Scientist: The patch our binder covers mixes aromatic rings, acidic side chains and exposed backbone, drawn from helices, strands and loops. It belongs to the phiSA1p31-related protein from *Streptomyces albidoflavus*, or perhaps one domain of it. The binder is a 63-residue minibinder: two helices, then strands.
Target sequence: MAEATKSTVVRTVTEETFTLTLSADEFQYLMELLGRQTVYDGGGACGRIYDSMTEDLRTNEVTPEPNMAVKVGDRVRILEAPGAERFHGRVGTVLSVLGSHPTDLCTCSVTVEGCGTLIWATKVGPTTYTVDGTAYDLSAEYRDTSGDVWFFTGERNGAGVPLLSCRTDDDECTGWSLIRLHDFYDTLTRV
Starting binder sequence: MEEEIERLRKNLAEYARTKNDAMLIKYRFKVYLGLDIKMYRDEDGRIVVSVKYGDKEYIIRVR

Predicted structure:
């Protein structure tokens, strides 16, 4: 059962705010209702509420993916490799792990999959991320049902979900979370 | 279909200030109305939205 409460934030200009507490089912129902309405009444309060309910598509809290803790033999995605930048985004296997100092630039040595080249990486990440039982390869590109190609940027939103950009031209559509794409583009196909 | 295309045109004209805005509008129409929508930039750098329905194609220039 949903309950509403009233709160007021007082500043130079007084605003009233309201809080609505929803069960998961009520939230989903309301989100779908408002989403359908946005095609009829495109940008007013309906659109703003809908966008707020799906905010992870447009969150301003974009952070670099954190460095992964690794051991020898782990399969990793190369995120930062000074001097070997051509291998960024590639997958490899950890050959050795270096001790960390506050100024260390290298986390591990990695043998690049497919070619066997040995590189030094200062930042690596996991190769997969799972949404509702579907494992996504973070080194791969995915095509949506419109034919647009999405790639993982190496960034996360505030909830730790991987972010994607759309490769359609020089002008990138950025900040789309994997969960948002998965929930609304349930036929993302690996390229 | 003609009514849905005109609604899309109005939404794009009124609310698409950026490419991300246009993408969100495209997404809503694709998800909730099932439209086959593509988006690209023309030679002048304008955002163009193309909707296919059967043998017909509708072109919307966004600016």
């Amino acid at each position: 059962m949903a309950e509403a409460t009233k709160s007021t934030v007082v500043r130079t200009v007084t605003e009233e705010t309201f809080t609505l507490t929803l069960s998961a089912d009520e939230f989903q129902y309301l989100m779908e209702l408002l989403g359908r309405q946005t095609v009829y009444d495109g940008g007013g309060a309906c659109g703003r509420i809908y966008d707020s309910m799906t905010e992870d598509l447009r969150t301003n809290e974009v952070t670099p993916e954190p460095n992964m803790a690794v051991k020898v033999g782990d399969r990793v995605r190369i995120l930062e490799a000074p001097g070997a930048e051509r291998f960024h985004g590639r997958v490899g296997t950890v050959l050795s792990v270096l001790g960390s100092h506050p100024t260390d630039l290298c986390t591990c040595s990695v043998t690049v999959e497919g070619c066997g080249t040995l590189i030094w990486a200062t930042k690596v990440g996991p190769t997969t991320y799972t949404v509702d039982g579907t494992a996504y390869d973070l080194s791969a590109e995915y095509r949506d049902t419109s034919g647009d190609v999405w790639f993982f940027t190496g960034e996360r939103n505030g909830a730790g979900v991987p972010l994607l950009s759309c490769r359609t031209d020089d002008d990138e559509c950025t900040g789309w979370s994997l969960i948002r794409l998965h929930d609304f583009y349930d036929t993302l196909t690996r390229v | 279909m003609e009514e849905e295309i005109e609604r899309l045109r109005k939404n794009l004209a009124e609310y698409a200030r950026t490419k991300n805005d246009a993408m969100l509008i495209k997404y809503r129409f694709k998800v909730y109305l099932g439209l086959d929508i593509k988006m690209y930039r023309d030679e002048d750098g304008r955002i163009v939205v193309s909707v296919k329905y059967g043998d017909k194609e509708y072109i919307i220039r966004v600016r």

Colleague: On the target, the rings include Tyr40, Tyr50, Trp150, Trp176 and Phe184, and the acids include Asp51, Asp148 and Asp186. Everything here, structures and outcomes alike, is computed: binding is predicted from a model's interface score, and nothing has been measured. The starting binder has no reliably placed pose, so its contacts can't be listed.

Scientist: The first mutant changes the binder's second helix: methionine 23 to tryptophan, tyrosine 27 to isoleucine and tyrosine 32 to leucine. How does it do?

Colleague: It underperforms the start in silico, so the starting design stays. Neither version has a dependable pose, so contacts can't explain the drop or say which substitution matters.

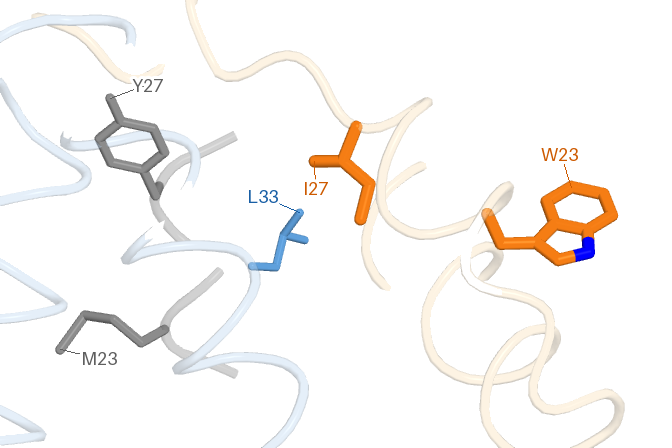
Methionine 23 to tryptophan and tyrosine 27 to isoleucine on the binder, near the target's Leu33, with old side chains gray, new ones orange and target residues blue. Dashes in these pictures mark polar contacts in a single prediction; some don't hold up in repeat predictions, and the text doesn't count them.

Scientist: Now lysine 19 to serine and aspartate 21 to proline in helix 2, with methionine 39 to arginine in the first strand. What happens?

Colleague: Predicted binding is weaker, and the start is kept. Proline generally disrupts helices, which may contribute, but there are no trustworthy contacts to test that against.

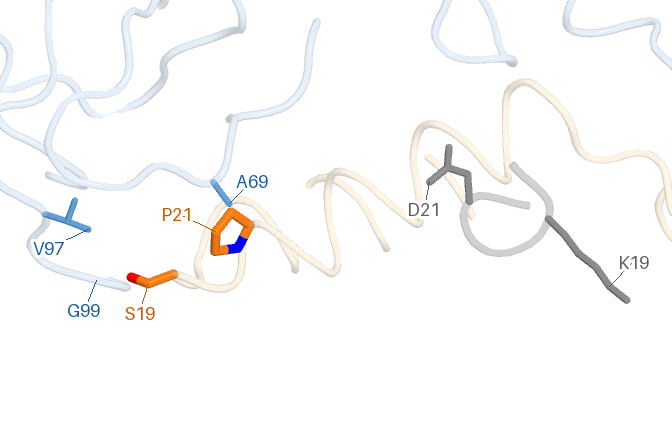
Lysine 19 to serine and aspartate 21 to proline on the binder, with the target's Ala69, Val97 and Gly99.

Scientist: Take tyrosine 27 to arginine and phenylalanine 29 to asparagine in helix 2, plus arginine 41 to histidine in strand 1.

Colleague: That mutant scores below the start, which remains in place. Two aromatic side chains are lost together, but with no confident placement before or after, the cause stays open.

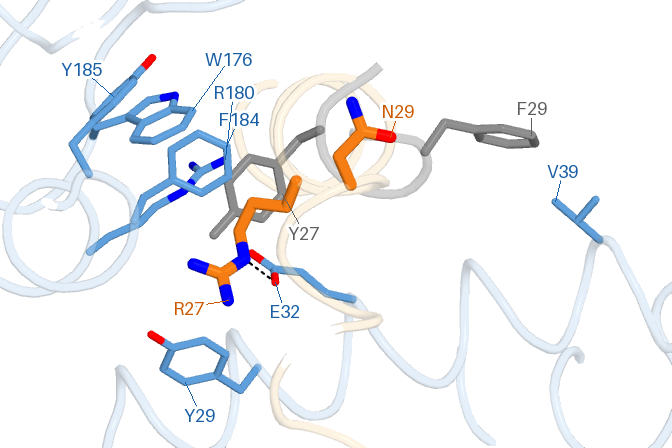
Tyrosine 27 to arginine and phenylalanine 29 to asparagine on the binder, with target residues including Val39, Trp176, Arg180 and Phe184.

Scientist: What about asparagine 11 to glutamine in helix 1, with tyrosine 27 to glutamine and valine 31 to asparagine in helix 2?

Colleague: It outperforms the start in silico and becomes the best design so far, carrying all three substitutions. A confident pose now appears. Gln11's side chain hydrogen-bonds to the backbone of the target's Thr38 and Val39, Gln27 rests against Phe184, and Asn31 only grazes Tyr50. Polar side chains may suit this partly polar surface, but the three arrived together, so none earns the credit alone.

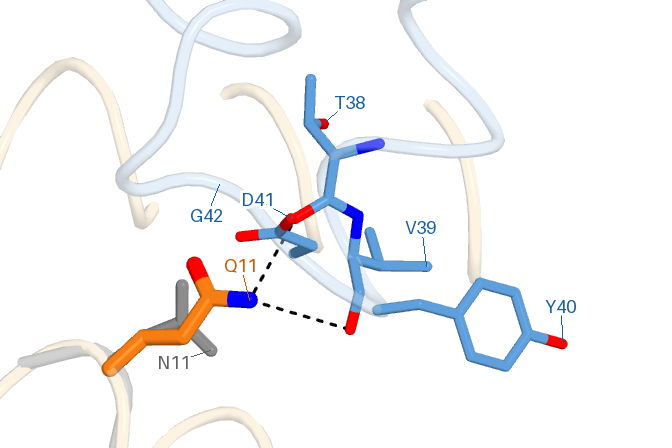
Asparagine 11 to glutamine on the binder, with the target's Thr38, Val39, Tyr40, Asp41 and Gly42.

Scientist: In the loop between the helices, Thr18 hydrogen-bonds to the target's Asp171 and sits against it. Does threonine 18 to tyrosine help?

Colleague: No, predicted binding is far weaker, and threonine stays. The mutant has no confident pose, so the Asp171 contact can't be counted on. Tyrosine's much greater bulk may not fit where threonine did.

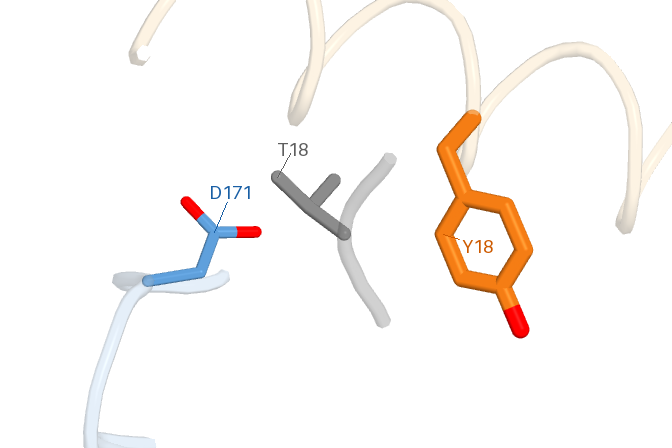
Threonine 18 to tyrosine on the binder, with the target's Asp171.

Scientist: Suppose threonine 18 to tyrosine comes with leucine 24 to asparagine in helix 2, and methionine 39 to threonine and arginine 41 to asparagine in strand 1?

Colleague: This mutant scores below the best design so far, which is unchanged, though the drop is smaller than for tyrosine 18 alone. Before, Leu24 lay against the target's Asp51 and Trp176, Met39's backbone hydrogen-bonded to Thr145, and Arg41 formed a salt bridge with Asp148. None of these is confidently seen now. Asparagine can't replace arginine's charge, one plausible factor among four.

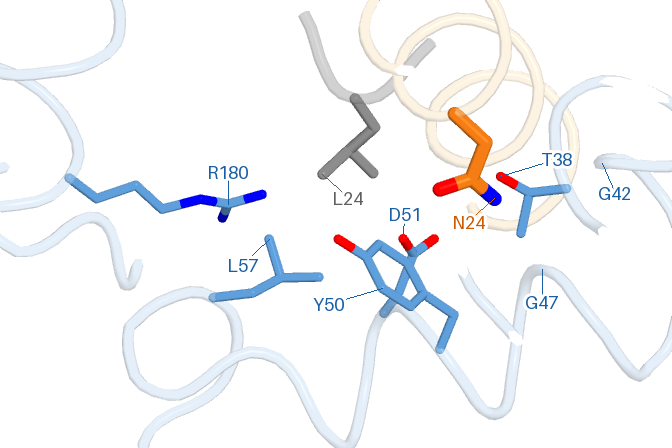
Leucine 24 to asparagine on the binder, with target residues including Thr38, Tyr50, Asp51 and Arg180.

Scientist: And glutamine 11 to valine, glutamine 27 to phenylalanine and arginine 41 to lysine, in helix 1, helix 2 and strand 1?

Colleague: The result falls far below the best design so far, so all three are dropped. Gln11's hydrogen bonds to the target's backbone, Gln27's contact with Phe184 and Arg41's salt bridge with Asp148 all lose their confident placement. Valine's side chain can't hydrogen-bond, which may hurt, while lysine at least keeps the positive charge. The shares can't be separated.

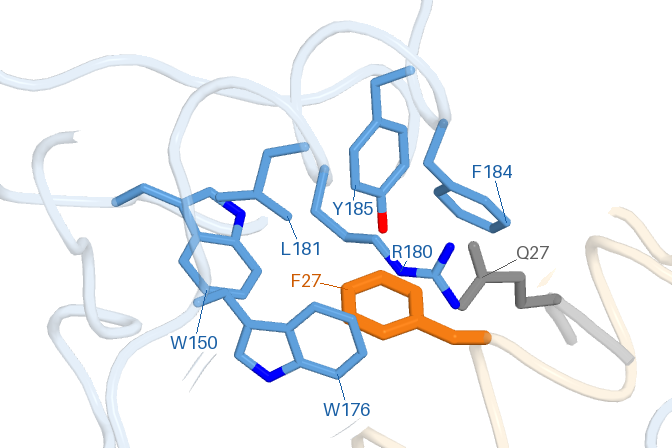
Glutamine 27 to phenylalanine on the binder, with target residues including Trp150, Trp176, Arg180 and Phe184.

Scientist: Try position 11 by itself, then: glutamine 11 to asparagine, a shorter side chain with the same amide group.

Colleague: It scores about level with the best design so far, which keeps its glutamine. Asn11 loses the hydrogen bonds to the backbone of Thr38 and Val39, and only brushes those residues and Gly42. Elsewhere, the binder's Tyr15 now meets Gly42 and Met39 meets Phe184. Those contacts may compensate for the shorter reach.

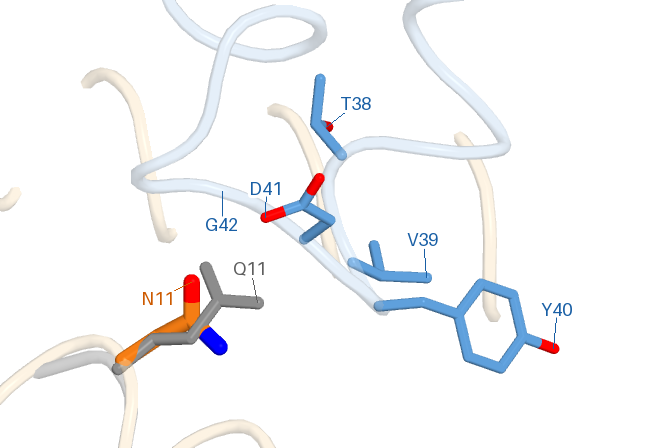
Glutamine 11 to asparagine on the binder, with the target's Thr38, Val39, Tyr40, Asp41 and Gly42.

Scientist: Lys26, in helix 2, lies against the target's Phe184. What does lysine 26 to aspartate do?

Colleague: It sharply underperforms in silico, and lysine is retained. The confident pose disappears, and the Phe184 contact with it. A negative charge probably suits this spot poorly, beside an aromatic ring and with acidic Asp183 next to it in the target's chain.

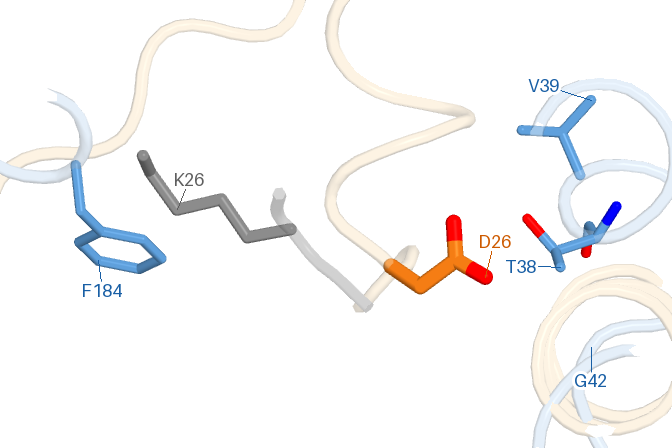
Lysine 26 to aspartate on the binder, with the target's Thr38, Val39, Gly42 and Phe184.

Scientist: Arg41 reaches the target's Asp148 from strand 1. How does arginine 41 to histidine fare alone?

Colleague: Predicted binding is weaker, so arginine stays. The salt bridge with Asp148 is no longer confidently present. Histidine is shorter and mostly uncharged at neutral pH, so it is likely a poorer partner for an acid.

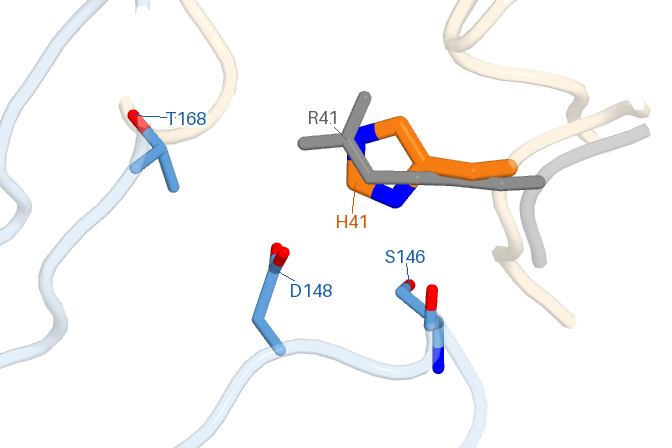
Arginine 41 to histidine on the binder, with the target's Ser146, Asp148 and Thr168.

Scientist: Arg28, in helix 2, touches the target's Thr38 and Tyr50, hydrogen-bonds to Gly42's backbone and forms a salt bridge with Asp51. Can arginine 28 to tyrosine do better?

Colleague: It scores below the best design so far, which keeps Arg28. None of those contacts survives with confidence. Tyrosine offers a ring but no positive charge for Asp51, a likely reason for the loss.

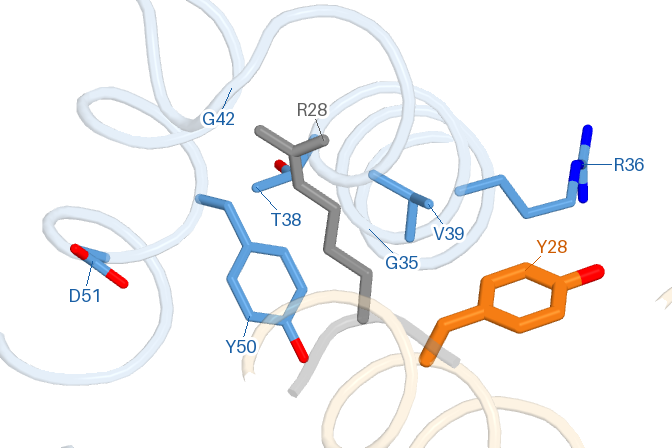
Arginine 28 to tyrosine on the binder, with target residues including Thr38, Gly42, Tyr50 and Asp51.

Scientist: Here are four at once: arginine 28 to asparagine and leucine 33 to methionine in helix 2, then lysine 38 to leucine and arginine 41 to serine in strand 1.

Colleague: Predicted binding is far weaker, and none is adopted. Three positive charges vanish, each of which had faced an acid on the target: Arg28 with Asp51, Lys38 with Asp186, Arg41 with Asp148. Leu33 had touched Val39. Losing those charge pairs probably matters, though the mutant can't apportion the damage.

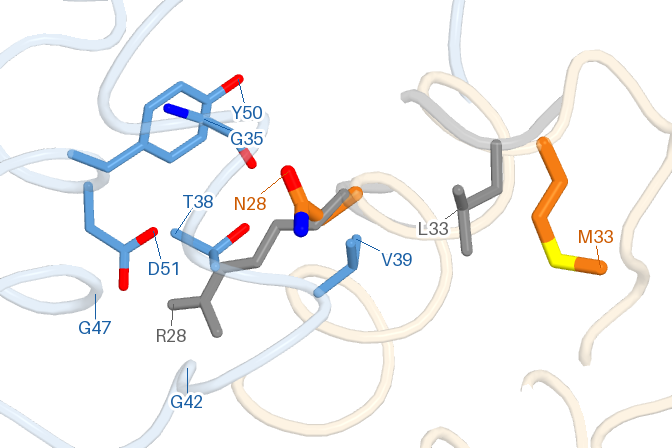
Arginine 28 to asparagine and leucine 33 to methionine on the binder, with target residues including Val39, Gly42, Tyr50 and Asp51.

Scientist: Next, asparagine 20 to serine, leucine 24 to lysine and lysine 26 to alanine in helix 2, with isoleucine 47 to leucine in strand 2?

Colleague: This one outperforms by a wide margin in silico, and all four join the best design so far. Yet their own contacts hardly change. Ser20 still touches the target's Cys173 and hydrogen-bonds to Trp176; Lys24 keeps Trp176 but leaves Asp51; Ala26 still meets Phe184; Leu47 just reaches Ser146, as isoleucine did. The gains lie elsewhere: Gln27 hydrogen-bonds to Arg180's backbone, Lys30 to Phe184's backbone, and Met39 touches Phe184. Those may explain the improvement, but no single substitution can claim it.

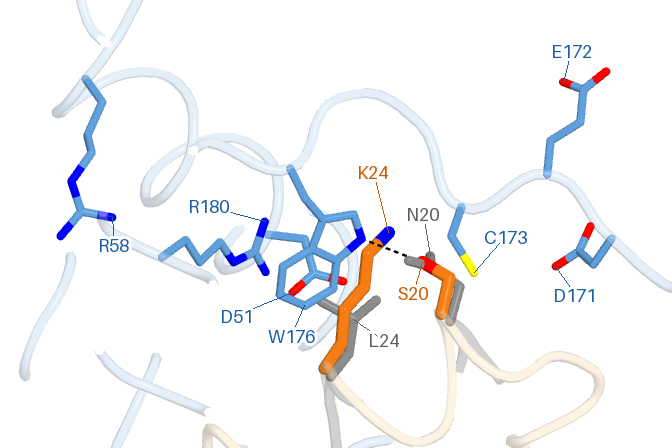
Asparagine 20 to serine and leucine 24 to lysine on the binder, with target residues including Asp51, Cys173, Trp176 and Arg180.

Scientist: From there, glutamine 11 to asparagine in helix 1, serine 20 to aspartate and glutamine 27 to leucine in helix 2, and methionine 39 to alanine in strand 1?

Colleague: It lands far below the best design so far, which is left alone. Gone from confident view are Ser20's contacts with Cys173 and Trp176, Gln27's hydrogen bonds to Arg180, and Met39's contact with Phe184 and backbone hydrogen bond to Thr145. Gln11's bond to Thr38's backbone goes too, though asparagine 11 alone was neutral in the earlier design. Leucine can't hydrogen-bond through its side chain, so position 27 may be part of the problem.

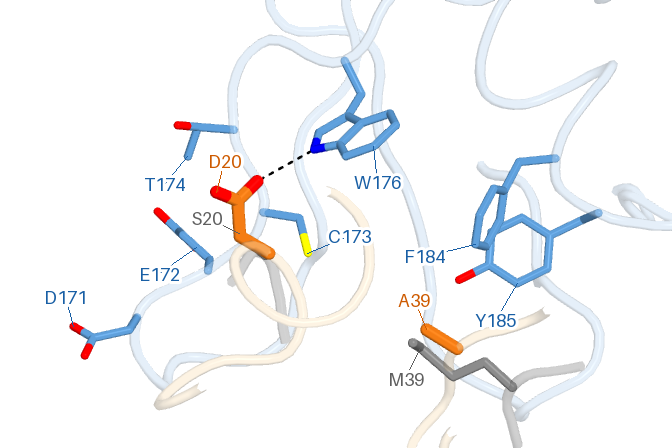
Serine 20 to aspartate and methionine 39 to alanine on the binder, with target residues including Cys173, Trp176, Phe184 and Tyr185.

Scientist: How about arginine 7 to lysine and glutamine 11 to aspartate in helix 1, with lysine 24 to glutamate and alanine 26 to isoleucine in helix 2?

Colleague: That mutant underperforms in silico, so the four are set aside. Lys7 still touches Val39 and Tyr40, but hydrogen-bonds to Tyr40's backbone instead of Val39's. Glu24 stays by Trp176 and gains a salt bridge with Arg180, while Ile26 still meets Phe184. Against that, Asp11 loses the hydrogen bond to Thr38's backbone, and Lys30 loses one to Asp183's. The new salt bridge apparently doesn't make up for the losses.

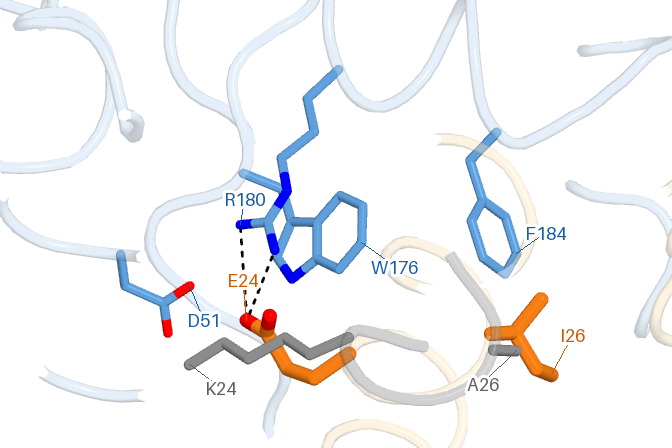
Lysine 24 to glutamate and alanine 26 to isoleucine on the binder, with the target's Asp51, Trp176, Arg180 and Phe184.

Scientist: Staying in helix 2: lysine 24 to alanine, arginine 28 to histidine, phenylalanine 29 to isoleucine and tyrosine 32 to valine?

Colleague: Predicted binding is much weaker, and the best design so far stands. The binder shifts on the target. Tyr32 had touched Glu32, Gly35, Arg36 and Tyr50, with a hydrogen bond to Tyr50; Val32 meets only Met31. His28 bonds to Tyr50 but gives up Asp51, Ile29 loses Phe29's contact with Val39, and Ala24 makes only slight contact. Smaller side chains probably leave this surface less well covered, but the four can't be ranked.

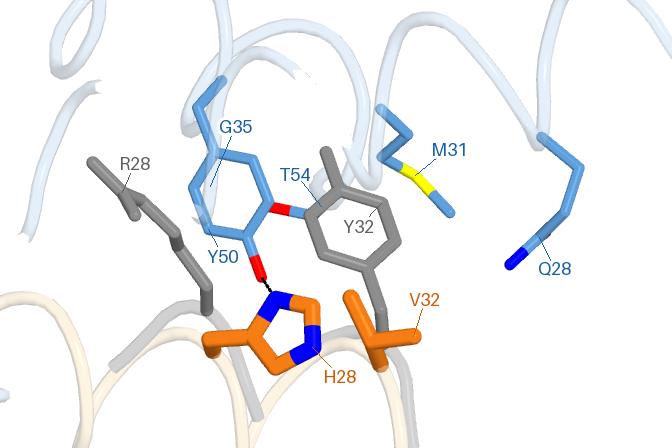
Tyrosine 32 to valine and arginine 28 to histidine on the binder, with target residues including Met31, Gly35, Tyr50 and Thr54.

Scientist: Then glutamine 11 to arginine in helix 1, lysine 30 to isoleucine in helix 2 and methionine 39 to leucine in strand 1?

Colleague: It scores far below the best design so far, so nothing carries over. The pose shifts again. Leu39 holds up locally, keeping the backbone hydrogen bond to Thr145 and the Phe184 contact and adding Tyr185. Ile30 still touches Phe184 but can't hydrogen-bond to the backbone of Asp183 and Phe184 as Lys30 did, a likely cost. Arg11 only skims Asp41 and Gly42, and Gln27's bonds to Arg180 are lost.

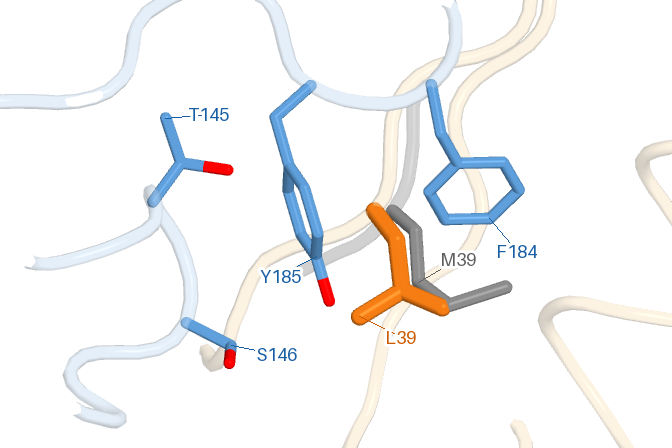
Methionine 39 to leucine on the binder, with the target's Thr145, Ser146, Phe184 and Tyr185.

Scientist: Ile37, in strand 1, has no steady contact with the target. Does isoleucine 37 to valine change anything?

Colleague: It does: the mutant outperforms in silico and becomes the best design so far. Val37 has no steady target contact either. Elsewhere, Glu4 gains a hydrogen bond and contact with Tyr40, and Arg7 hydrogen-bonds to Tyr40's backbone instead of Val39's, while Tyr32 loses its hydrogen bond to Tyr50's side chain. The contacts don't show how so small a trim brings this about.

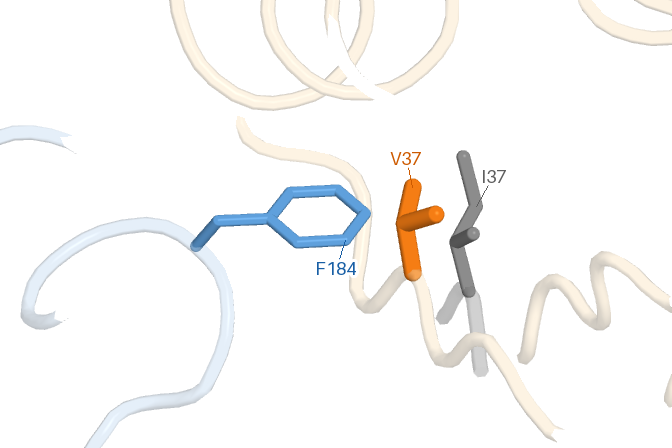
Isoleucine 37 to valine on the binder, with the target's Phe184.

Scientist: So which design finishes on top?

Colleague: This last one, with valine 37 added to the seven substitutions already kept. Its predicted binding is far stronger than the start's, and its modelled interface is confident.
Final binder sequence: MEEEIERLRKQLAEYARTKSDAMKIAQRFKNYLGLDVKMYRDEDGRLVVSVKYGDKEYIIRVR

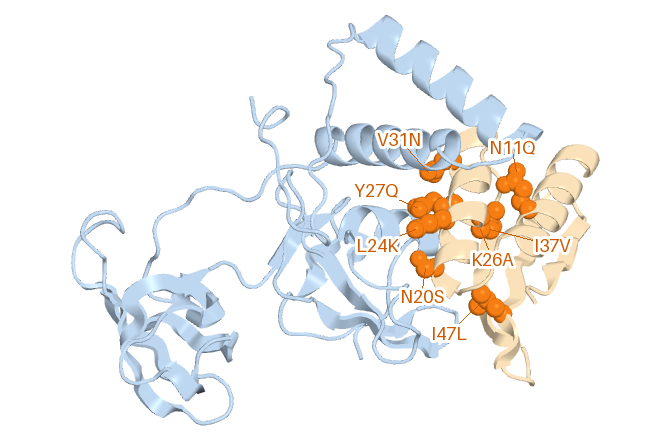
The whole final complex, with the target pale blue, the binder pale orange and the side chains that differ from the start shown as orange spheres.

Scientist: What does this target want from a binder?

Colleague: The predictions favor positive charge facing its acids. Arg28 pairs with Asp51 and Arg41 with Asp148; tyrosine at 28 and histidine at 41 each scored lower alone, and every other replacement tried there came in a losing group. Lys30, beside Asp183, Phe184 and Asp186, looks worth keeping, though isoleucine was tried only in company.

Around Phe184 and Trp176, they favor Ala26, Gln27, Lys24 and Ser20, which all arrived in winning groups, so their separate worth is unknown. Aspartate at 26 is the clear thing to avoid. Tyr32 and Phe29 supply broad contact with the first target helices, and Met39 spans Thr145 and Phe184; their replacements lost only in groups, so that advice is softer.

In the loop, keep Thr18 small, since tyrosine alone cost a great deal. Position 11 is more forgiving: glutamine and asparagine scored about level, while valine, aspartate and arginine appeared only in losing groups. And valine 37 is a reminder that a residue without steady target contact can still shift the prediction.